User: How does this minibinder sit on its target, a Flavobacterium protein containing a bacteriophage CI repressor helix-turn-helix domain?

Target: MNDITIRFLDVYNYLLKDKQVSNPSHFAKMIEISTSTMNEILKGRSNAGINPIQNTVKNFTEINAEWLLTGAGNTIKKGNSVIENTIEEQNITDELKDKTDLIKFQRKKIEDLEKEILKLKKDKEASESHLYVAEPKPEMKKESKK

Starting design: SPPMSFGGPMTEAEKRELKRRVDRGDPLTTDEKWDAEYLLELMADATKDPAEKARLKAEADRILAELQQ

Predicted starting complex, target first:
Amino acid sequence: MNDITIRFLDVYNYLLKDKQVSNPSHFAKMIEISTSTMNEILKGRSNAGINPIQNTVKNFTEINAEWLLTGAGNTIKKGNSVIENTIEEQNITDELKDKTDLIKFQRKKIEDLEKEILKLKKDKEASESHLYVAEPKPEMKKESKK
Amino acid sequence: SPPMSFGGPMTEAEKRELKRRVDRGDPLTTDEKWDAEYLLELMADATKDPAEKARLKAEADRILAELQQ
């Protein structure tokens, strides 16, 4: 079995674990090969040809084509988070995306507040070297609601 | 009944039960339909009789058509 076929099977196992495909026949249909051909590859009796390799990266865009062909880099492209699902699963995915965007906004707000706290601590230190200490402002706790 | 093994080998008991469910026309989930399609393709590959092979492939094709809607 050549190295490209080994990485091709690694892609299949990743997609299976990520629940994007259910079994070898499901994957075979998506990449336009027969179930028999996919089984021969799984058994190590044949290598994956160029067409299944091409269709794999066309259908599953998070897969790094350079890694699949050469082994260089990571299997999954950095920053790729696209999920293709059924209509019912798309509704759940849309809600999850909305919550993810809210979390990103809250993290940015926390970062901005942390920078302001650092600035206020520097200003307080400068003020204390020249003046009587004013009552310190309450420290903000780093807690976020879920 | 034992749970279906997604993406792994099904036991012979699991294959028999899934085939019975298909033959009875039991409702199947999307994942169970993929398992049934795969099982029927494997059965067709193992069958030497051309008429039985064609029947099994036609059964698999019907399930595939449901999955692709």

Model: The binder's second helix supplies most contacts, with W34 and Y38 lying against the target around N23 and acidic side chains pairing with target K29. Binder L64, from the third helix, also rests against that lysine. All structures and binding effects here come from prediction, not laboratory measurement.

User: Binder E37 hydrogen-bonds to target S25 and forms a salt bridge with K29. What does E37D do?

Model: It is far inferior by the score, with no reliable placement. Aspartate keeps the charge but is one carbon shorter, probably too short to reach both partners.

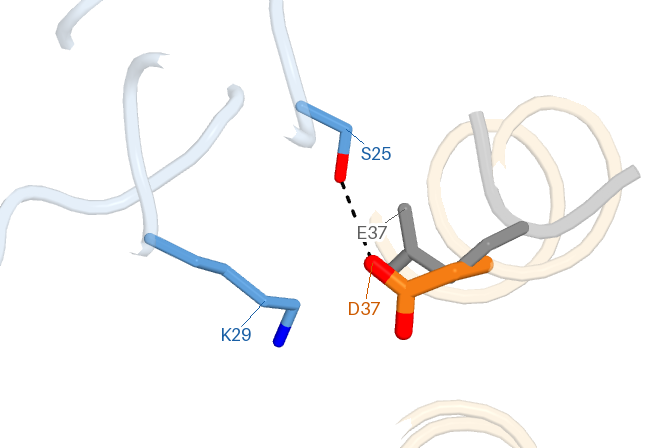
E37D beside target S25 and K29, with the old side chain gray, the new one orange and target residues blue. Each close-up shows one of several predicted models, with close polar atoms joined by dashes; a bond that most other predictions lack is treated as absent in the text.

User: Suppose E37D comes with E41S and L64E? All three original residues contact target K29, and E41 also touches T35.

Model: This design is inferior by the score, and its docking is uncertain. Disturbing the lysine's partners plausibly hurts, though the contacts don't explain why the drop is smaller than with E37D alone.

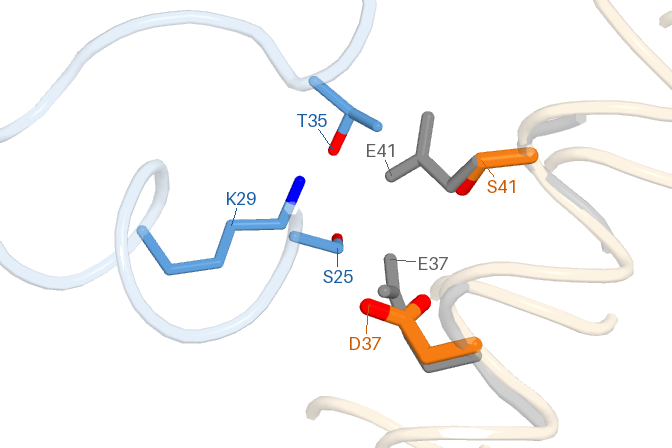
E41S and E37D overlaid on the earlier pose, near target S25, K29 and T35.

User: Binder Y38 lies against target N23, P24, S25 and T35 and hydrogen-bonds to N39. How about Y38S?

Model: By the score it is much inferior. No dependable binding mode emerges, presumably because serine can neither cover that surface nor reach N39.

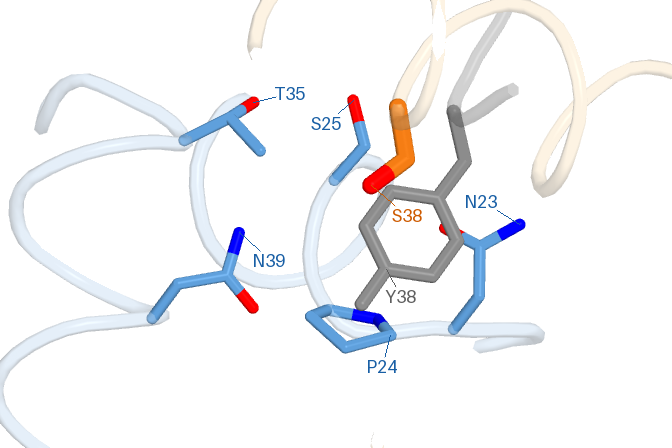
Y38S with target N23, P24, S25, T35 and N39.

User: And W34Y? The tryptophan nestles against target S22, H26 and K29, with a backbone hydrogen bond to N23.

Model: That is inferior by the score, leaving the placement in doubt. Tyrosine's single ring may fill this space less well than the broader indole.

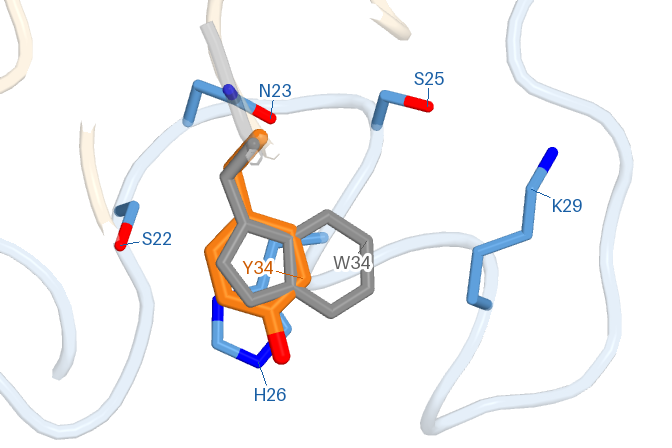
W34Y overlaid on the earlier pose, among target S22, N23, S25, H26 and K29.

User: What if E37Q replaces the glutamate that links target S25 and K29?

Model: The result is far inferior by the score, without a trustworthy pose. Glutamine has the length but no charge, so together with E37D it suggests both are needed.

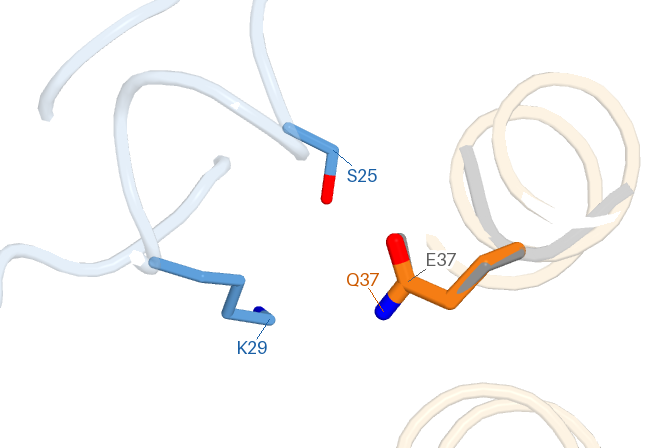
E37Q near target S25 and K29.

User: Binder D31 hydrogen-bonds to target S22. What happens with D31E?

Model: It is superior by the score and becomes the working design. The binder repositions, and E31 only grazes S22. The longer acid may suit the adjusted fit, but its contacts don't account for the gain.

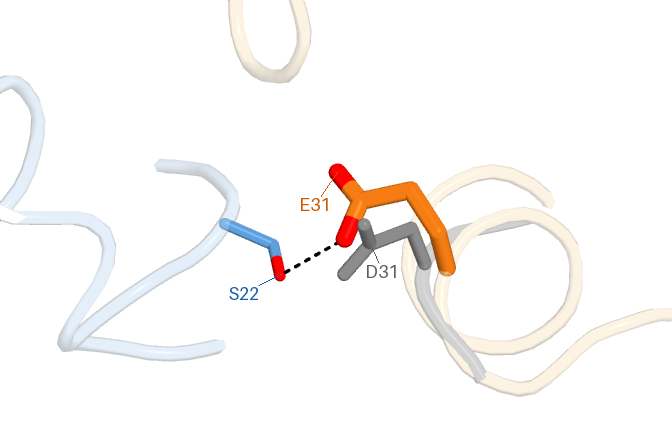
D31E next to target S22.

User: G7, in a binder loop, brushes target S22. What about G7Y?

Model: This substitution is inferior by the score. The binder moves, and the tyrosine finds no lasting partner. The loop may need glycine's flexibility or small size.

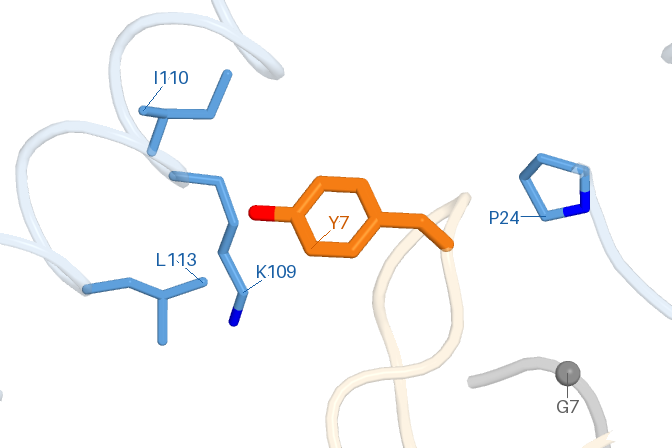
G7Y with the old binder overlaid on the new pose, near target P24, K109, I110 and L113.

User: How do L28M, D35N and R55A fare together? Binder D35 lightly touches target N23, while the other two have no consistent contact.

Model: They are about level by the score, so the working design stays. In a shifted pose, binder N35 hydrogen-bonds to target N23, and binder W34 to target H26. Extra hydrogen bonds evidently don't guarantee a gain.

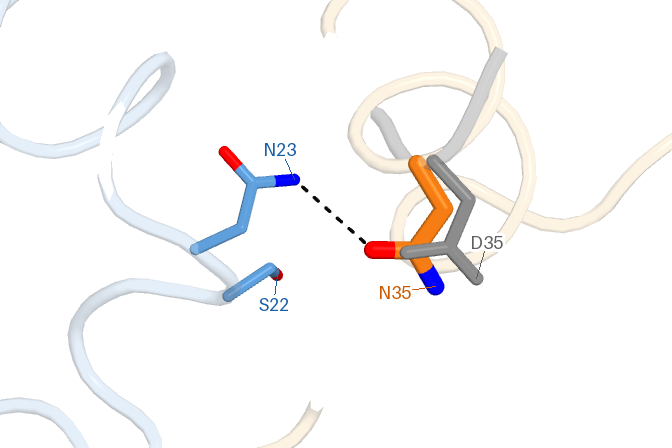
D35N beside target S22 and N23.

User: Consider W34Y, Y38D and D45M. The two rings cover the target around N23, and D45 hydrogen-bonds to target S36.

Model: The combination is greatly inferior by the score and cannot be placed reliably. Losing both original rings probably strips away much of the packing, though the substitutions can't be separated here.

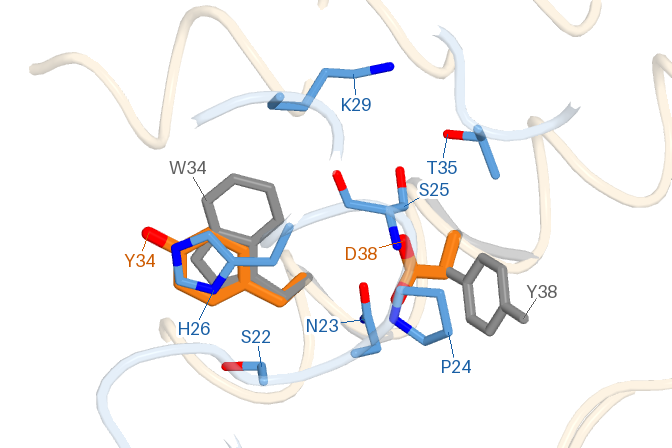
Y38D and W34Y overlaid on the earlier pose, by target S22 to H26, K29 and T35.

User: What about L28M and D35N with K57L? Of the original residues, only D35 reaches the target, lightly, at N23.

Model: This set is superior by the score, and all three enter the working design. Binder N35 hydrogen-bonds to target N23 and binder E41 gains a bond to target S25, while binder D45 loses its bond to target S36. M28 and L57 make no regular contact. The earlier set with R55A was level, so the background seems to matter, and no single substitution earns the credit.

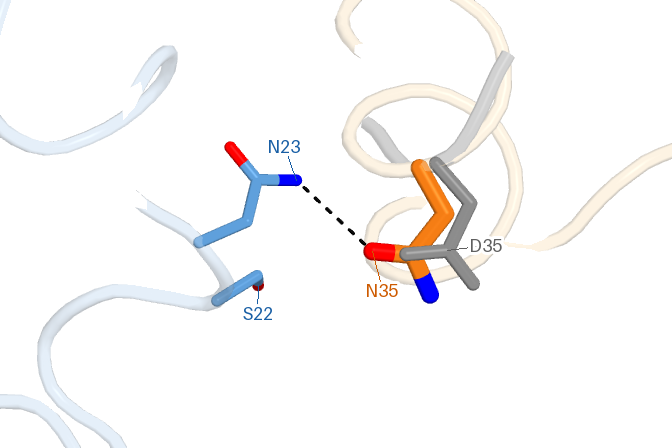
D35N with target S22 and N23.

User: Binder P2 skims target L42, F6 leans on target L16, and L64 on target K29. What do P2Q, F6L and L64S give?

Model: A design far inferior by the score, with no convincing placement. Lost hydrophobic contact at the interface's edges is a plausible cause, but any of the three could be responsible.

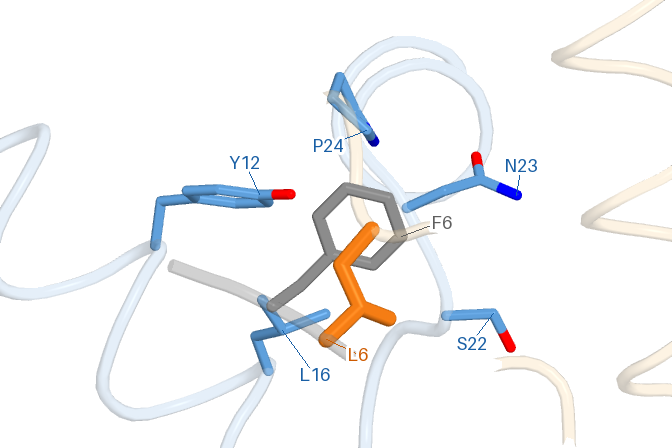
F6L overlaid on the earlier pose, near target Y12, L16, S22, N23 and P24.

User: Binder E41 now hydrogen-bonds to target S25 and T35, rests against T35 and pairs with K29. What does E41K do?

Model: By the score it is vastly inferior, and the docking becomes unreliable. A positive charge here probably repels target K29.

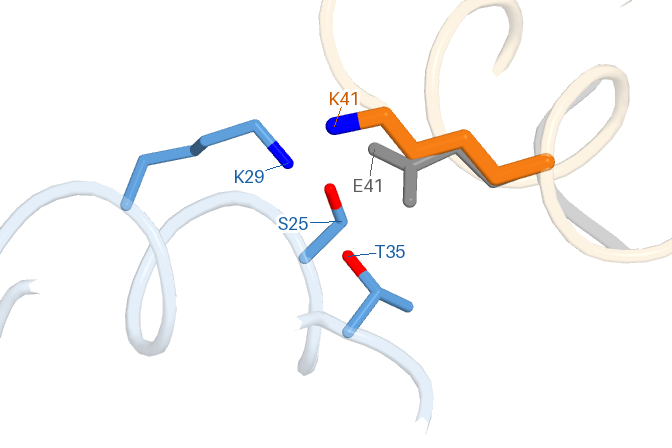
E41K overlaid on the earlier pose, beside target S25, K29 and T35.

User: And E41N, replacing that same bridging glutamate?

Model: It too is far inferior by the score, with no secure pose. Asparagine is neutral and shorter, so repulsion can't be the whole story: losing the acid's reach and charge likely matters in itself.

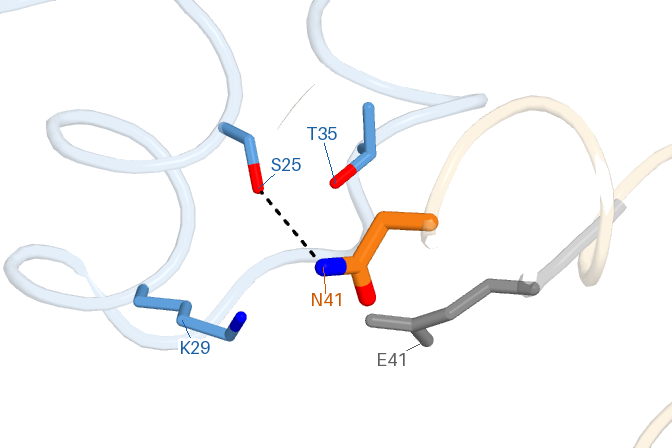
E41N near target S25, K29 and T35.

User: What about Y38F, at the tyrosine that covers target N23, P24, S25 and T35 and bonds to N39?

Model: It is inferior by the score, by a wide margin. The binder shifts, and the ring keeps those packing partners but loses the bond to N39. That points to the hydroxyl as an anchor.

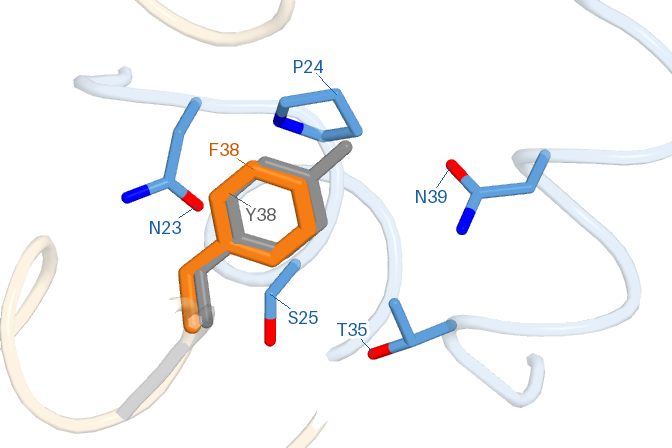
Y38F among target N23, P24, S25, T35 and N39.

User: How does Y38S fare in the current working design, where the tyrosine has those same contacts?

Model: Again it is far inferior by the score, and no credible pose appears. A hydroxyl apparently needs the ring to hold it in position.

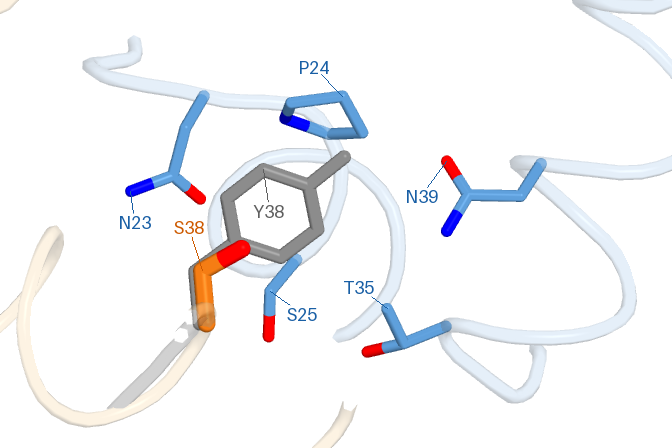
Y38S overlaid on the earlier pose, with target N23, P24, S25, T35 and N39.

User: Binder E31 only brushes target S22. What about E31Q?

Model: This design is much inferior by the score. The binder repositions, while Q31 still just grazes S22. The negative charge may matter, although the direct contacts don't show why.

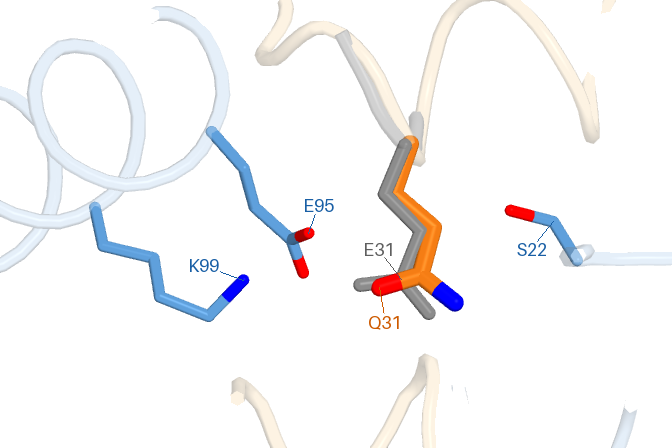
E31Q with the old binder overlaid on the new pose, near target S22, E95 and K99.

User: M10 sits in a binder loop without a consistent target contact. What does M10R do?

Model: It is superior by the score and joins the working design. R10 has no regular partner either, but binder W34 gains a hydrogen bond to target H26. That bond also appeared in the level design, so the effect may be indirect and remains unexplained.

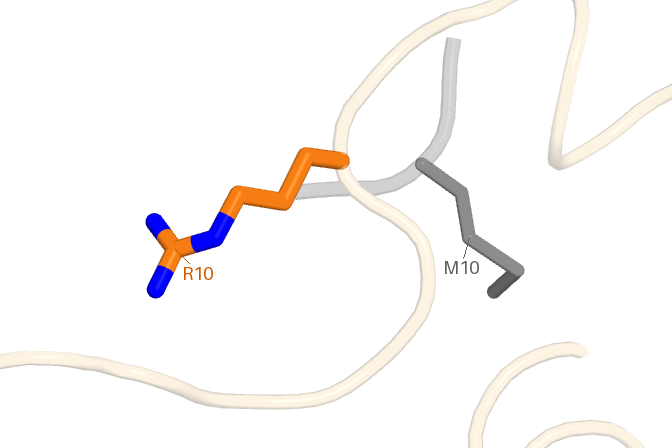
M10R, with no target residue close enough to be drawn.

User: Take E31R, E37A and L64I. E31 grazes target S22, E37 links S25 and K29, and L64 rests against K29.

Model: They are far inferior by the score. The binder docks elsewhere: R31 forms a salt bridge with target E89 and touches I92, A37 skims target T100, and I64 meets target K104. Removing the acids may weaken the original site's predicted hold, though no substitution is isolated.

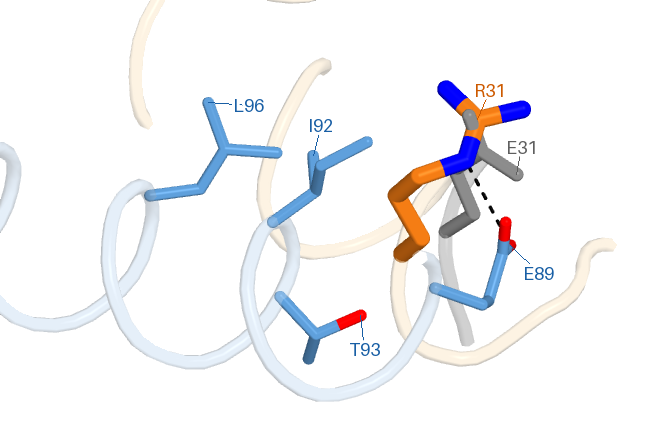
E31R with the old binder overlaid on the new pose, by target E89, I92, T93 and L96.

User: And F6A, E31D and Y38L? F6 now touches target L42 and makes a backbone hydrogen bond to Y12, E31 brushes S22, and Y38 spans the patch from N23 to N39.

Model: By the score, this is far inferior. A6 touches target L16, D31 bonds to target S22, and L38 keeps target N23, P24 and S25 but loses T35 and N39. Binder W34 picks up target S25 and D45 regains S36, while E41 loses its bond to S25. Losing the tyrosine fits the earlier results, but the other substitutions may contribute.

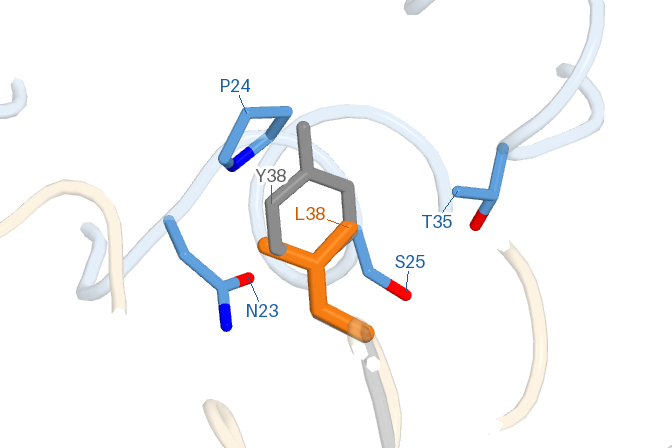
Y38L with the old binder overlaid on the new pose, near target N23, P24, S25 and T35.

User: Which design is best overall?

Model: The one carrying M10R, L28M, D31E, D35N and K57L. It is far superior to the start by the score, with a confidently predicted interface.

Final design: SPPMSFGGPRTEAEKRELKRRVDRGDPMTTEEKWNAEYLLELMADATKDPAEKARLLAEADRILAELQQ

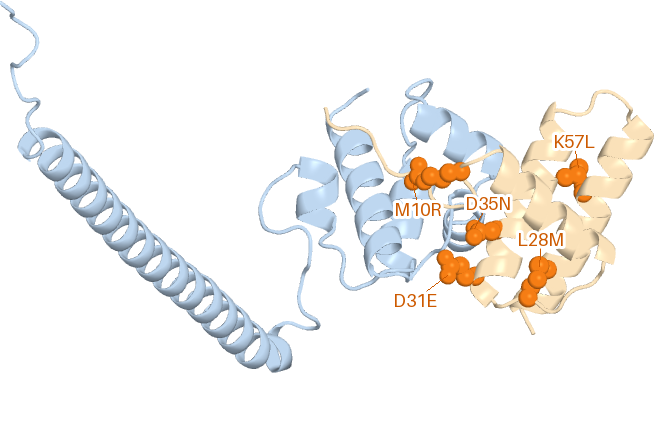
The final complex, with the target pale blue, the binder pale orange and side chains that differ from the start as orange spheres.

User: What does this target want from a binder?

Model: The predictions favor an aromatic and acidic face on the binder's second helix. Position 38 wants tyrosine, with its ring against target N23, P24, S25 and T35 and its hydroxyl reaching N39. Position 34 prefers tryptophan, against target S22, H26 and K29. Positions 37 and 41 want glutamates, both engaging target S25 and K29.

Around that core, glutamate is favored at binder position 31 and arginine at 10, for reasons the contacts leave open. Binder N35, F6 and L64 add contacts, though none is tested alone. The predictions argue against shortening, neutralizing or reversing the acids at 37 and 41, neutralizing E31, shrinking the central rings, dropping the Y38 hydroxyl, or putting a bulky residue at binder position 7.